Engineer: We have a 93-residue minibinder and its target, a DUF4265 domain-containing protein from Actinomycetaceae.

Target: MSKKSGRDERDARDVTTAAGLYEVLVADYHAQAQPDGVHYRFEVVWRSESDKQEMIASYANVPGLGDVLYVAASLVESPTEARTRDVLERIGEFLDGDAVMSGGYLQLRICLPMAGLTVETLRARLRNLAGAATSIRREFADDDETGTLTFGY

Starting binder: GLPEPKTVDFSKVRTPEEFAEQLRGAFAYLKEFSKDDPALARRVAEVERFARENAGLAASPEGFREYRRAVIRRLYRLEYRSWKSLEARKAAQ

This is the structural model for those sequences.
Amino acid sequence: MSKKSGRDERDARDVTTAAGLYEVLVADYHAQAQPDGVHYRFEVVWRSESDKQEMIASYANVPGLGDVLYVAASLVESPTEARTRDVLERIGEFLDGDAVMSGGYLQLRICLPMAGLTVETLRARLRNLAGAATSIRREFADDDETGTLTFGY
Amino acid sequence: GLPEPKTVDFSKVRTPEEFAEQLRGAFAYLKEFSKDDPALARRVAEVERFARENAGLAASPEGFREYRRAVIRRLYRLEYRSWKSLEARKAAQ
């Protein structure tokens, strides 16, 4: 792949509507629509298929705010109380977003307003959320024997 | 332009000596990478100090496992921060 100096900020695909947003998530992230017709699952893949972050997105209209995209990154399945406390303290140090418990998962979630949203901004926000979640998951993983890190990526 | 990324793979590191070698390379990169980012540079220095002050744990197999885990966990924090630092530099260009 050739080196790229320009960003996709001129990407004309419309992500300010649910349909357009869905098309981009499917096309660029291979998102899978869930049976409820609301949620989409996808993964952000870093350096290999074994180095990925699970993501869940859903569209909503919020009175007073308009159309928004909620994106959650899974952190820990069924954490102990002590683990939850440690993760929450870490999240508070350097992340934007909310820590939530959903379906037995501790997750990091953001709310992304869709008005004025561009593909470039969407991609950047998804990468940032996924990166934060991946960092937290690796920091608190019990198995560090396969540690591969890439600085300045 | 932008600095090239640096990959470190600890899965192939078997001994404290190999670990120390990989750490020296990682910190050399991170110090150069962070020279224009004072907040990141401070965090790199903190992790390097931690690694230096606790290196004595590597004297036994059990201590080495604990030491390796503790250092790698802190390196993951630096990994994330280095990604944020790079993104900020891209935005400024």

How does it sit?

Analyst: A short binder strand pairs with the target strand around Leu149 and Phe151, while the binder's third helix lies across that strand and a neighboring target helix. Every structure and outcome here is a computed prediction, with no assay behind it. The best design so far is the reference, and each candidate is built on it and compared with it.

Engineer: Do Arg73Tyr and Glu87Gln strengthen or weaken the complex?

Analyst: They are predicted to weaken it greatly. In the third helix, Arg73 hydrogen-bonds to the backbone of target Glu139, and Glu87 forms a salt bridge with target Arg127. Both charges go, and the candidate has no reliable placement, so neither substitution can be singled out.

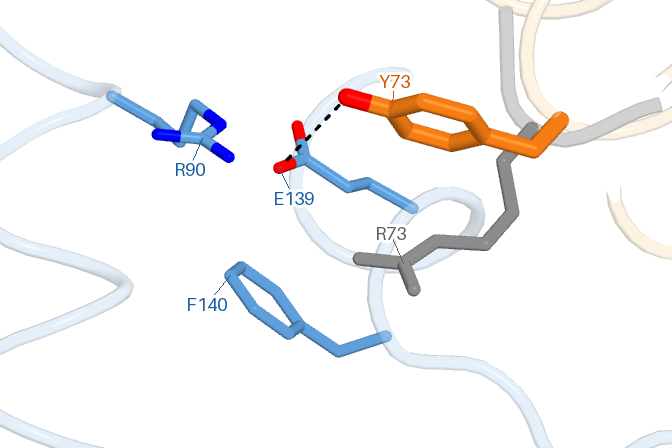
Arg73Tyr near target Arg90, Glu139 and Phe140, with the old side chain gray, the new one orange and target residues blue. Here and below, any dashes link polar atoms that lie close in one sampled model; a bond that most other predictions lack is treated as absent in the text.

Engineer: Could Arg81Gln and Trp83Gln weaken the interaction?

Analyst: Yes, the prediction is weaker. Arg81 only grazes the target, but Trp83 rests against target Trp46, Gly131 and Tyr153 and hydrogen-bonds to the Thr150 backbone. Gln83 merely brushes Tyr153, so losing the broad indole ring is the likelier cause.

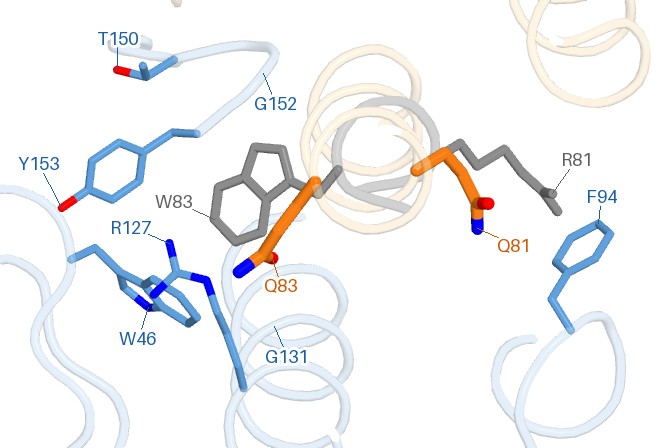
Trp83Gln and Arg81Gln with target residues including Trp46, Phe94 and Tyr153.

Engineer: With Tyr29His and Tyr80Ser, is binding tightened or loosened?

Analyst: Much loosened in the model, with no dependable pose. Tyr29, in the first helix, leans on target Phe151. Tyr80 covers target Phe94, Gly131, Ala132 and Ser135 and hydrogen-bonds to Asn128. Smaller, more polar side chains probably leave both patches poorly covered.

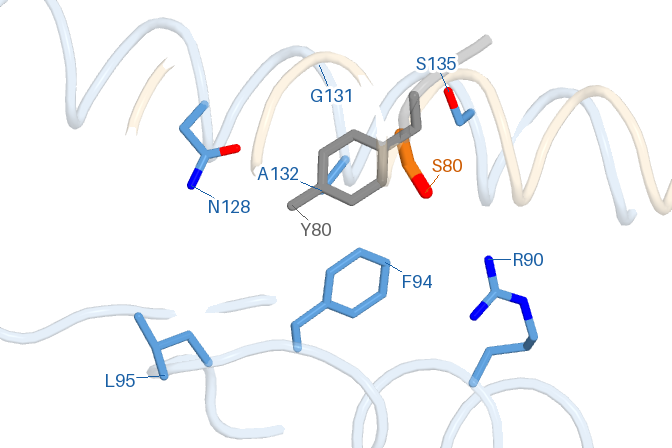
Tyr80Ser near target Phe94, Asn128, Gly131, Ala132 and Ser135.

Engineer: Do Tyr29Ile and Leu30Trp improve binding, or are they a liability?

Analyst: A predicted liability. Trp30 keeps leucine's contact with target Phe151, but Ile29 loses tyrosine's and only skims target Tyr153. Binder Leu75 also leaves Phe151, suggesting that the reshaped cluster fits that ring less well.

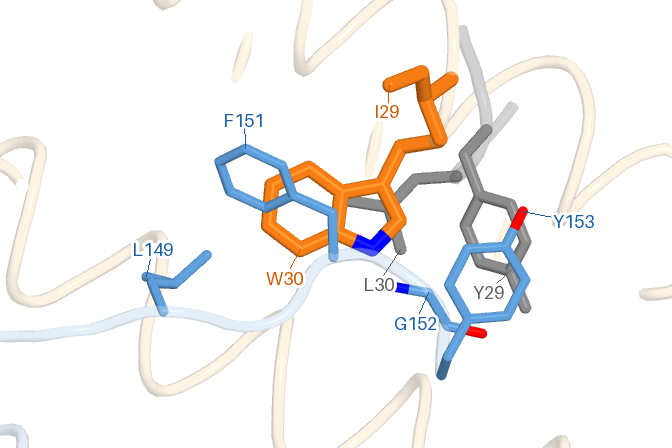
Leu30Trp and Tyr29Ile near target Phe151 and Tyr153.

Engineer: Do Glu87Met and Lys90Tyr strengthen or weaken the complex?

Analyst: They should weaken it. Uncharged Met87 trades the salt bridge with target Arg127 for contact with target Asn128, which loses its hydrogen bond from binder Lys84. Position 90 has no lasting contact either way, so the lost polar pairs seem the likelier cost.

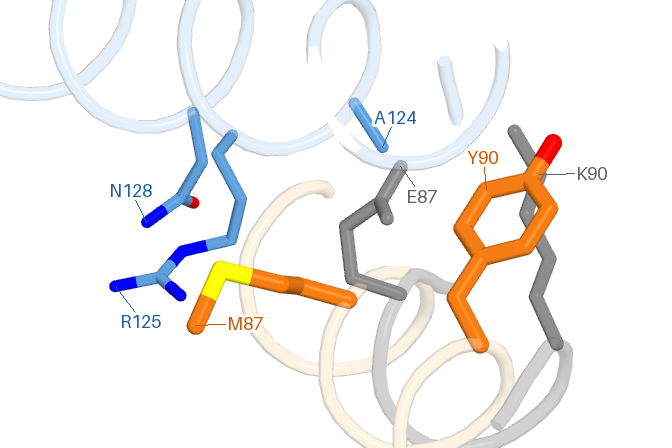
Glu87Met and Lys90Tyr near target Ala124, Arg125 and Asn128, with the old binder overlaid on the new pose.

Engineer: Could Val8Tyr and Arg77His weaken the interaction?

Analyst: Yes, they likely do. Tyr8 preserves the strand's backbone bond to target Leu149 and its contact with Phe151. Arg77 forms a salt bridge with target Glu139, despite the like charge of target Arg90 nearby. Shorter, mostly neutral histidine loses that bridge, which may explain the drop.

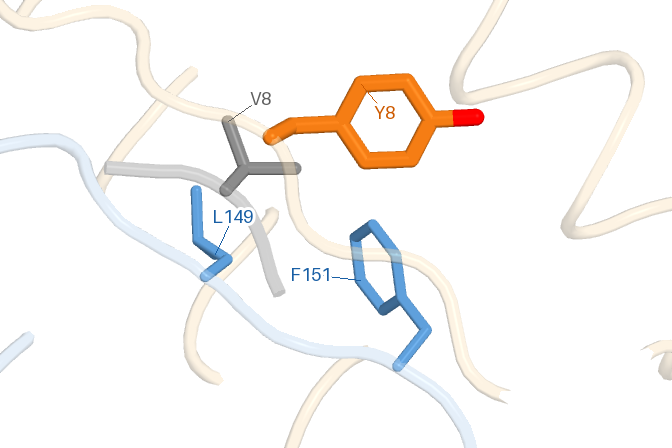
Val8Tyr beside target Leu149 and Phe151.

Engineer: With Ile72Phe and Arg73Met, is binding tightened or loosened?

Analyst: Sharply loosened, by the look of the prediction, and the pose is uncertain. Methionine cannot donate Arg73's hydrogen bond to the target Glu139 backbone. Ile72 has no consistent target contact, though a bulkier ring there could disturb the binder itself.

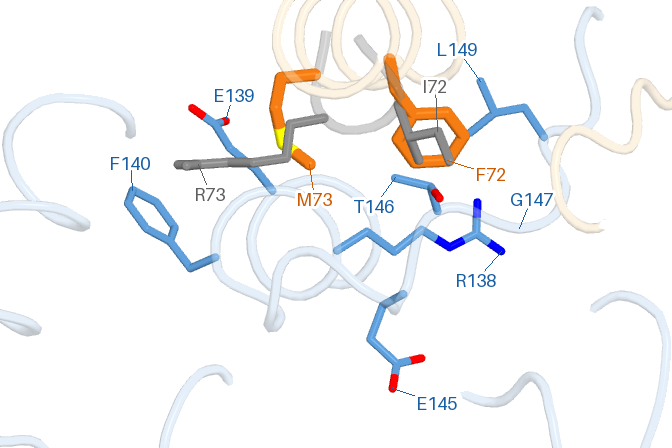
Arg73Met and Ile72Phe with target residues including Arg138, Glu139 and Phe140.

Engineer: Do Leu75Phe and Arg77Ala help, or are they a liability?

Analyst: The model makes them a liability. Phe75 still meets target Phe151, but Ala77 gives up the salt bridge to target Glu139, and binder Lys84 loses its hydrogen bond. As with histidine, easing the repulsion from target Arg90 apparently does not repay the losses.

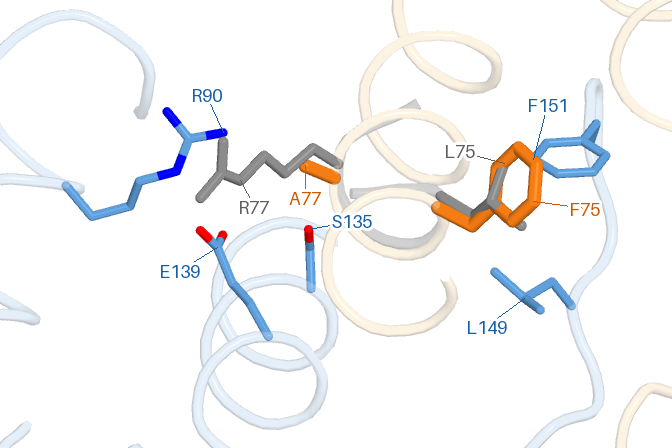
Arg77Ala and Leu75Phe near target Arg90, Glu139 and Phe151.

Engineer: Do Ala26Glu and Ile72Met strengthen or weaken the complex?

Analyst: They are expected to weaken it severely, leaving no trustworthy pose. Neither original residue touches the target much, so contacts explain little. Ala26 lies at the edge of target Phe151, where a charge might suit the hydrophobic surroundings poorly.

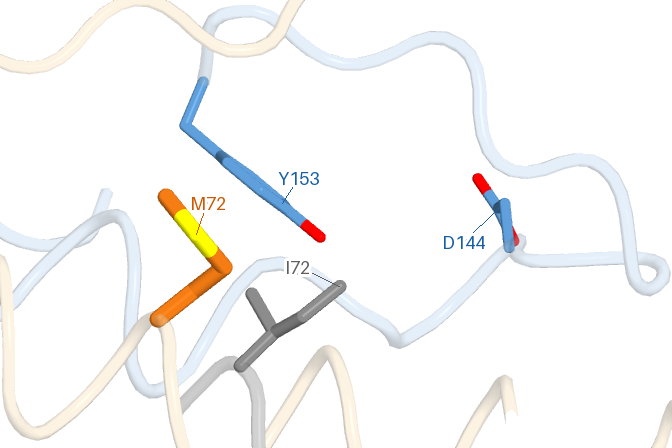
Ile72Met with target Asp144 and Tyr153.

Engineer: Could Phe10His and Tyr80Ala weaken the interaction?

Analyst: Yes, that is the prediction. His10, just past the strand, keeps the contacts with target Gly147 and Leu149. Of tyrosine's partners, Ala80 retains only target Phe94. The binder shifts, and its Lys6 and Thr7 lose their hydrogen bonds to the target strand. Tyr80 may therefore help seat the whole binder.

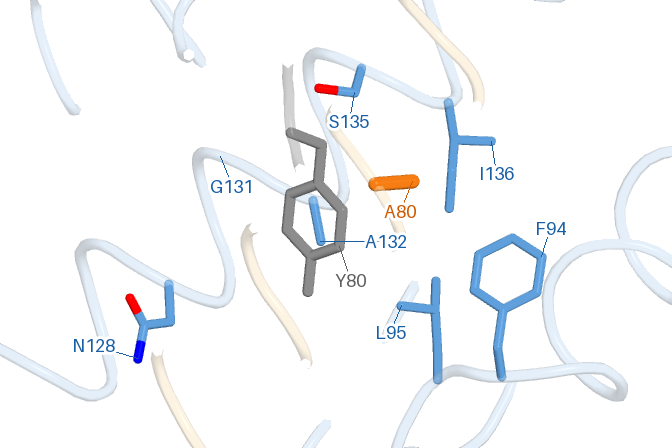
Tyr80Ala near target Phe94, Asn128, Gly131, Ala132 and Ser135.

Engineer: With Pro5Glu and Gln22Phe, is binding tightened or loosened?

Analyst: Tightened, according to the model, and this candidate becomes the reference. Just before the strand, Glu5 settles against target Thr150 and Tyr153, which proline only grazes. Phe22 brings a hydrophobic ring from the first helix to the edge of target Leu149, and binder Val8 moves its contact from Phe151 to that leucine. Either substitution could be responsible.

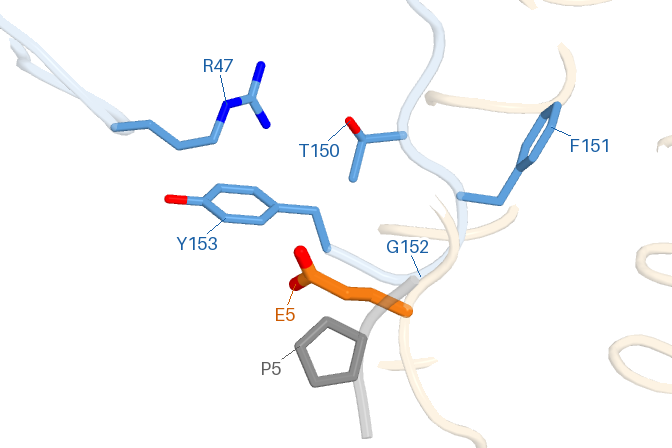
Pro5Glu near target Arg47, Thr150 and Tyr153.

Engineer: Do Tyr29Leu and Glu87Ile improve binding, or are they a liability?

Analyst: A large predicted liability, without a credible pose. They remove an aromatic neighbor of target Phe151 and the charge partner of target Arg127. Both echo earlier losses, though their shares cannot be separated.

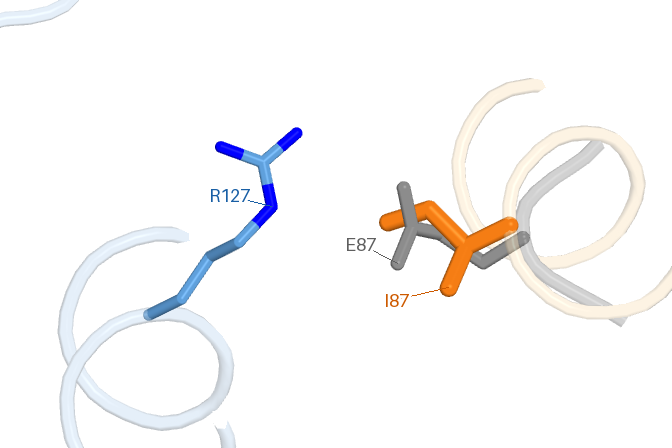
Glu87Ile beside target Arg127, with the candidate overlaid on the reference pose.

Engineer: Do Lys6Phe and Asp9Gly strengthen or weaken the complex?

Analyst: They should strengthen it, and both carry into the new reference. Phe6 keeps the backbone bond to target Phe151 and adds side-chain contact with it. Gly9 largely gives up touching target Thr148, but binder Ser11 gains a backbone bond to target Glu145, and Phe22 sits more fully against Leu149. Better hydrophobic cover and a more flexible strand end may both contribute.

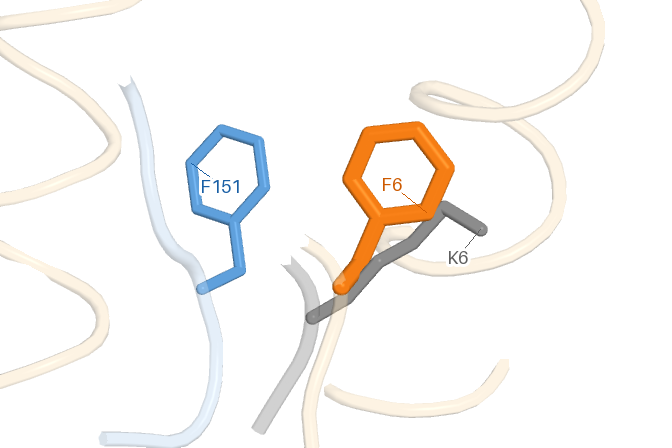
Lys6Phe beside target Phe151.

Engineer: Could Tyr29Phe and Arg81Tyr weaken the interaction?

Analyst: Unlikely; they are predicted to strengthen it, making this the reference. Phe29 drops the hydroxyl but keeps a six-membered ring against target Phe151, unlike histidine, isoleucine or leucine. Tyr81 hydrogen-bonds to target Glu93, which arginine only brushes, and binder Leu75 regains contact with Phe151. The credit belongs to the pair.

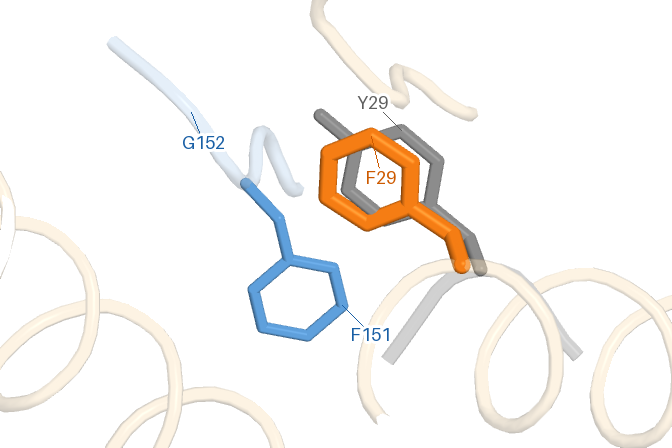
Tyr29Phe near target Phe151 and Gly152.

Engineer: With Leu78Glu and Lys90Tyr, is binding tightened or loosened?

Analyst: Greatly loosened in the prediction, with no convincing placement. Leu78 lies against target Phe151, where a partly buried carboxylate would plausibly be costly. Lys90 has no stable contact, but Lys90Tyr also appears in an earlier weaker candidate, so it may contribute.

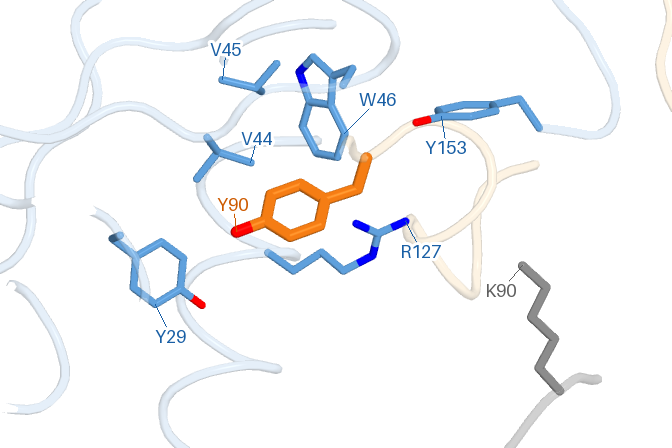
Lys90Tyr with target residues including Trp46, Arg127 and Tyr153, with the candidate overlaid on the reference pose.

Engineer: Which design is best overall?

Analyst: The one carrying Pro5Glu, Lys6Phe, Asp9Gly, Gln22Phe, Tyr29Phe and Arg81Tyr. Its predicted binding is far better than the start's, and its interface is modelled with confidence.

Final binder: GLPEEFTVGFSKVRTPEEFAEFLRGAFAFLKEFSKDDPALARRVAEVERFARENAGLAASPEGFREYRRAVIRRLYRLEYYSWKSLEARKAAQ

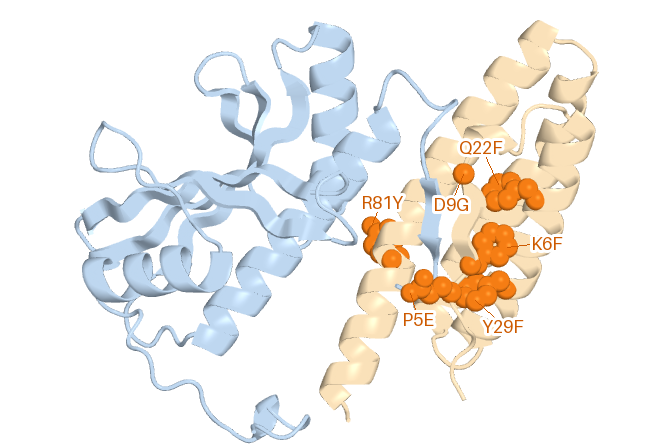
The final complex, with the target pale blue, the binder pale orange and side chains that differ from the start as orange spheres.

Engineer: What does this target want from a binder?

Analyst: The predictions favor a strand paired with the target's own, backed by hydrophobic cover: binder Phe6, Phe29, Leu30, Leu75 and Leu78 around target Phe151, and binder Val8, Phe10 and Phe22 over target Leu149. They also favor large aromatics at binder 80 and 83, lying across the target helix near Gly131.

Polar partners complete the interface. Binder Arg73 and Arg77 meet target Glu139, binder Glu79 meets Arg138, Glu87 meets Arg127, Glu5 meets Arg47, and Tyr81 meets Glu93.

Since substitutions come in pairs, individual preferences remain inferences. Still, the predictions argue against shrinking binder Tyr80 or Trp83, removing the charges at 73, 77 or 87, making position 29 aliphatic, or bringing acidic side chains up against target Phe151.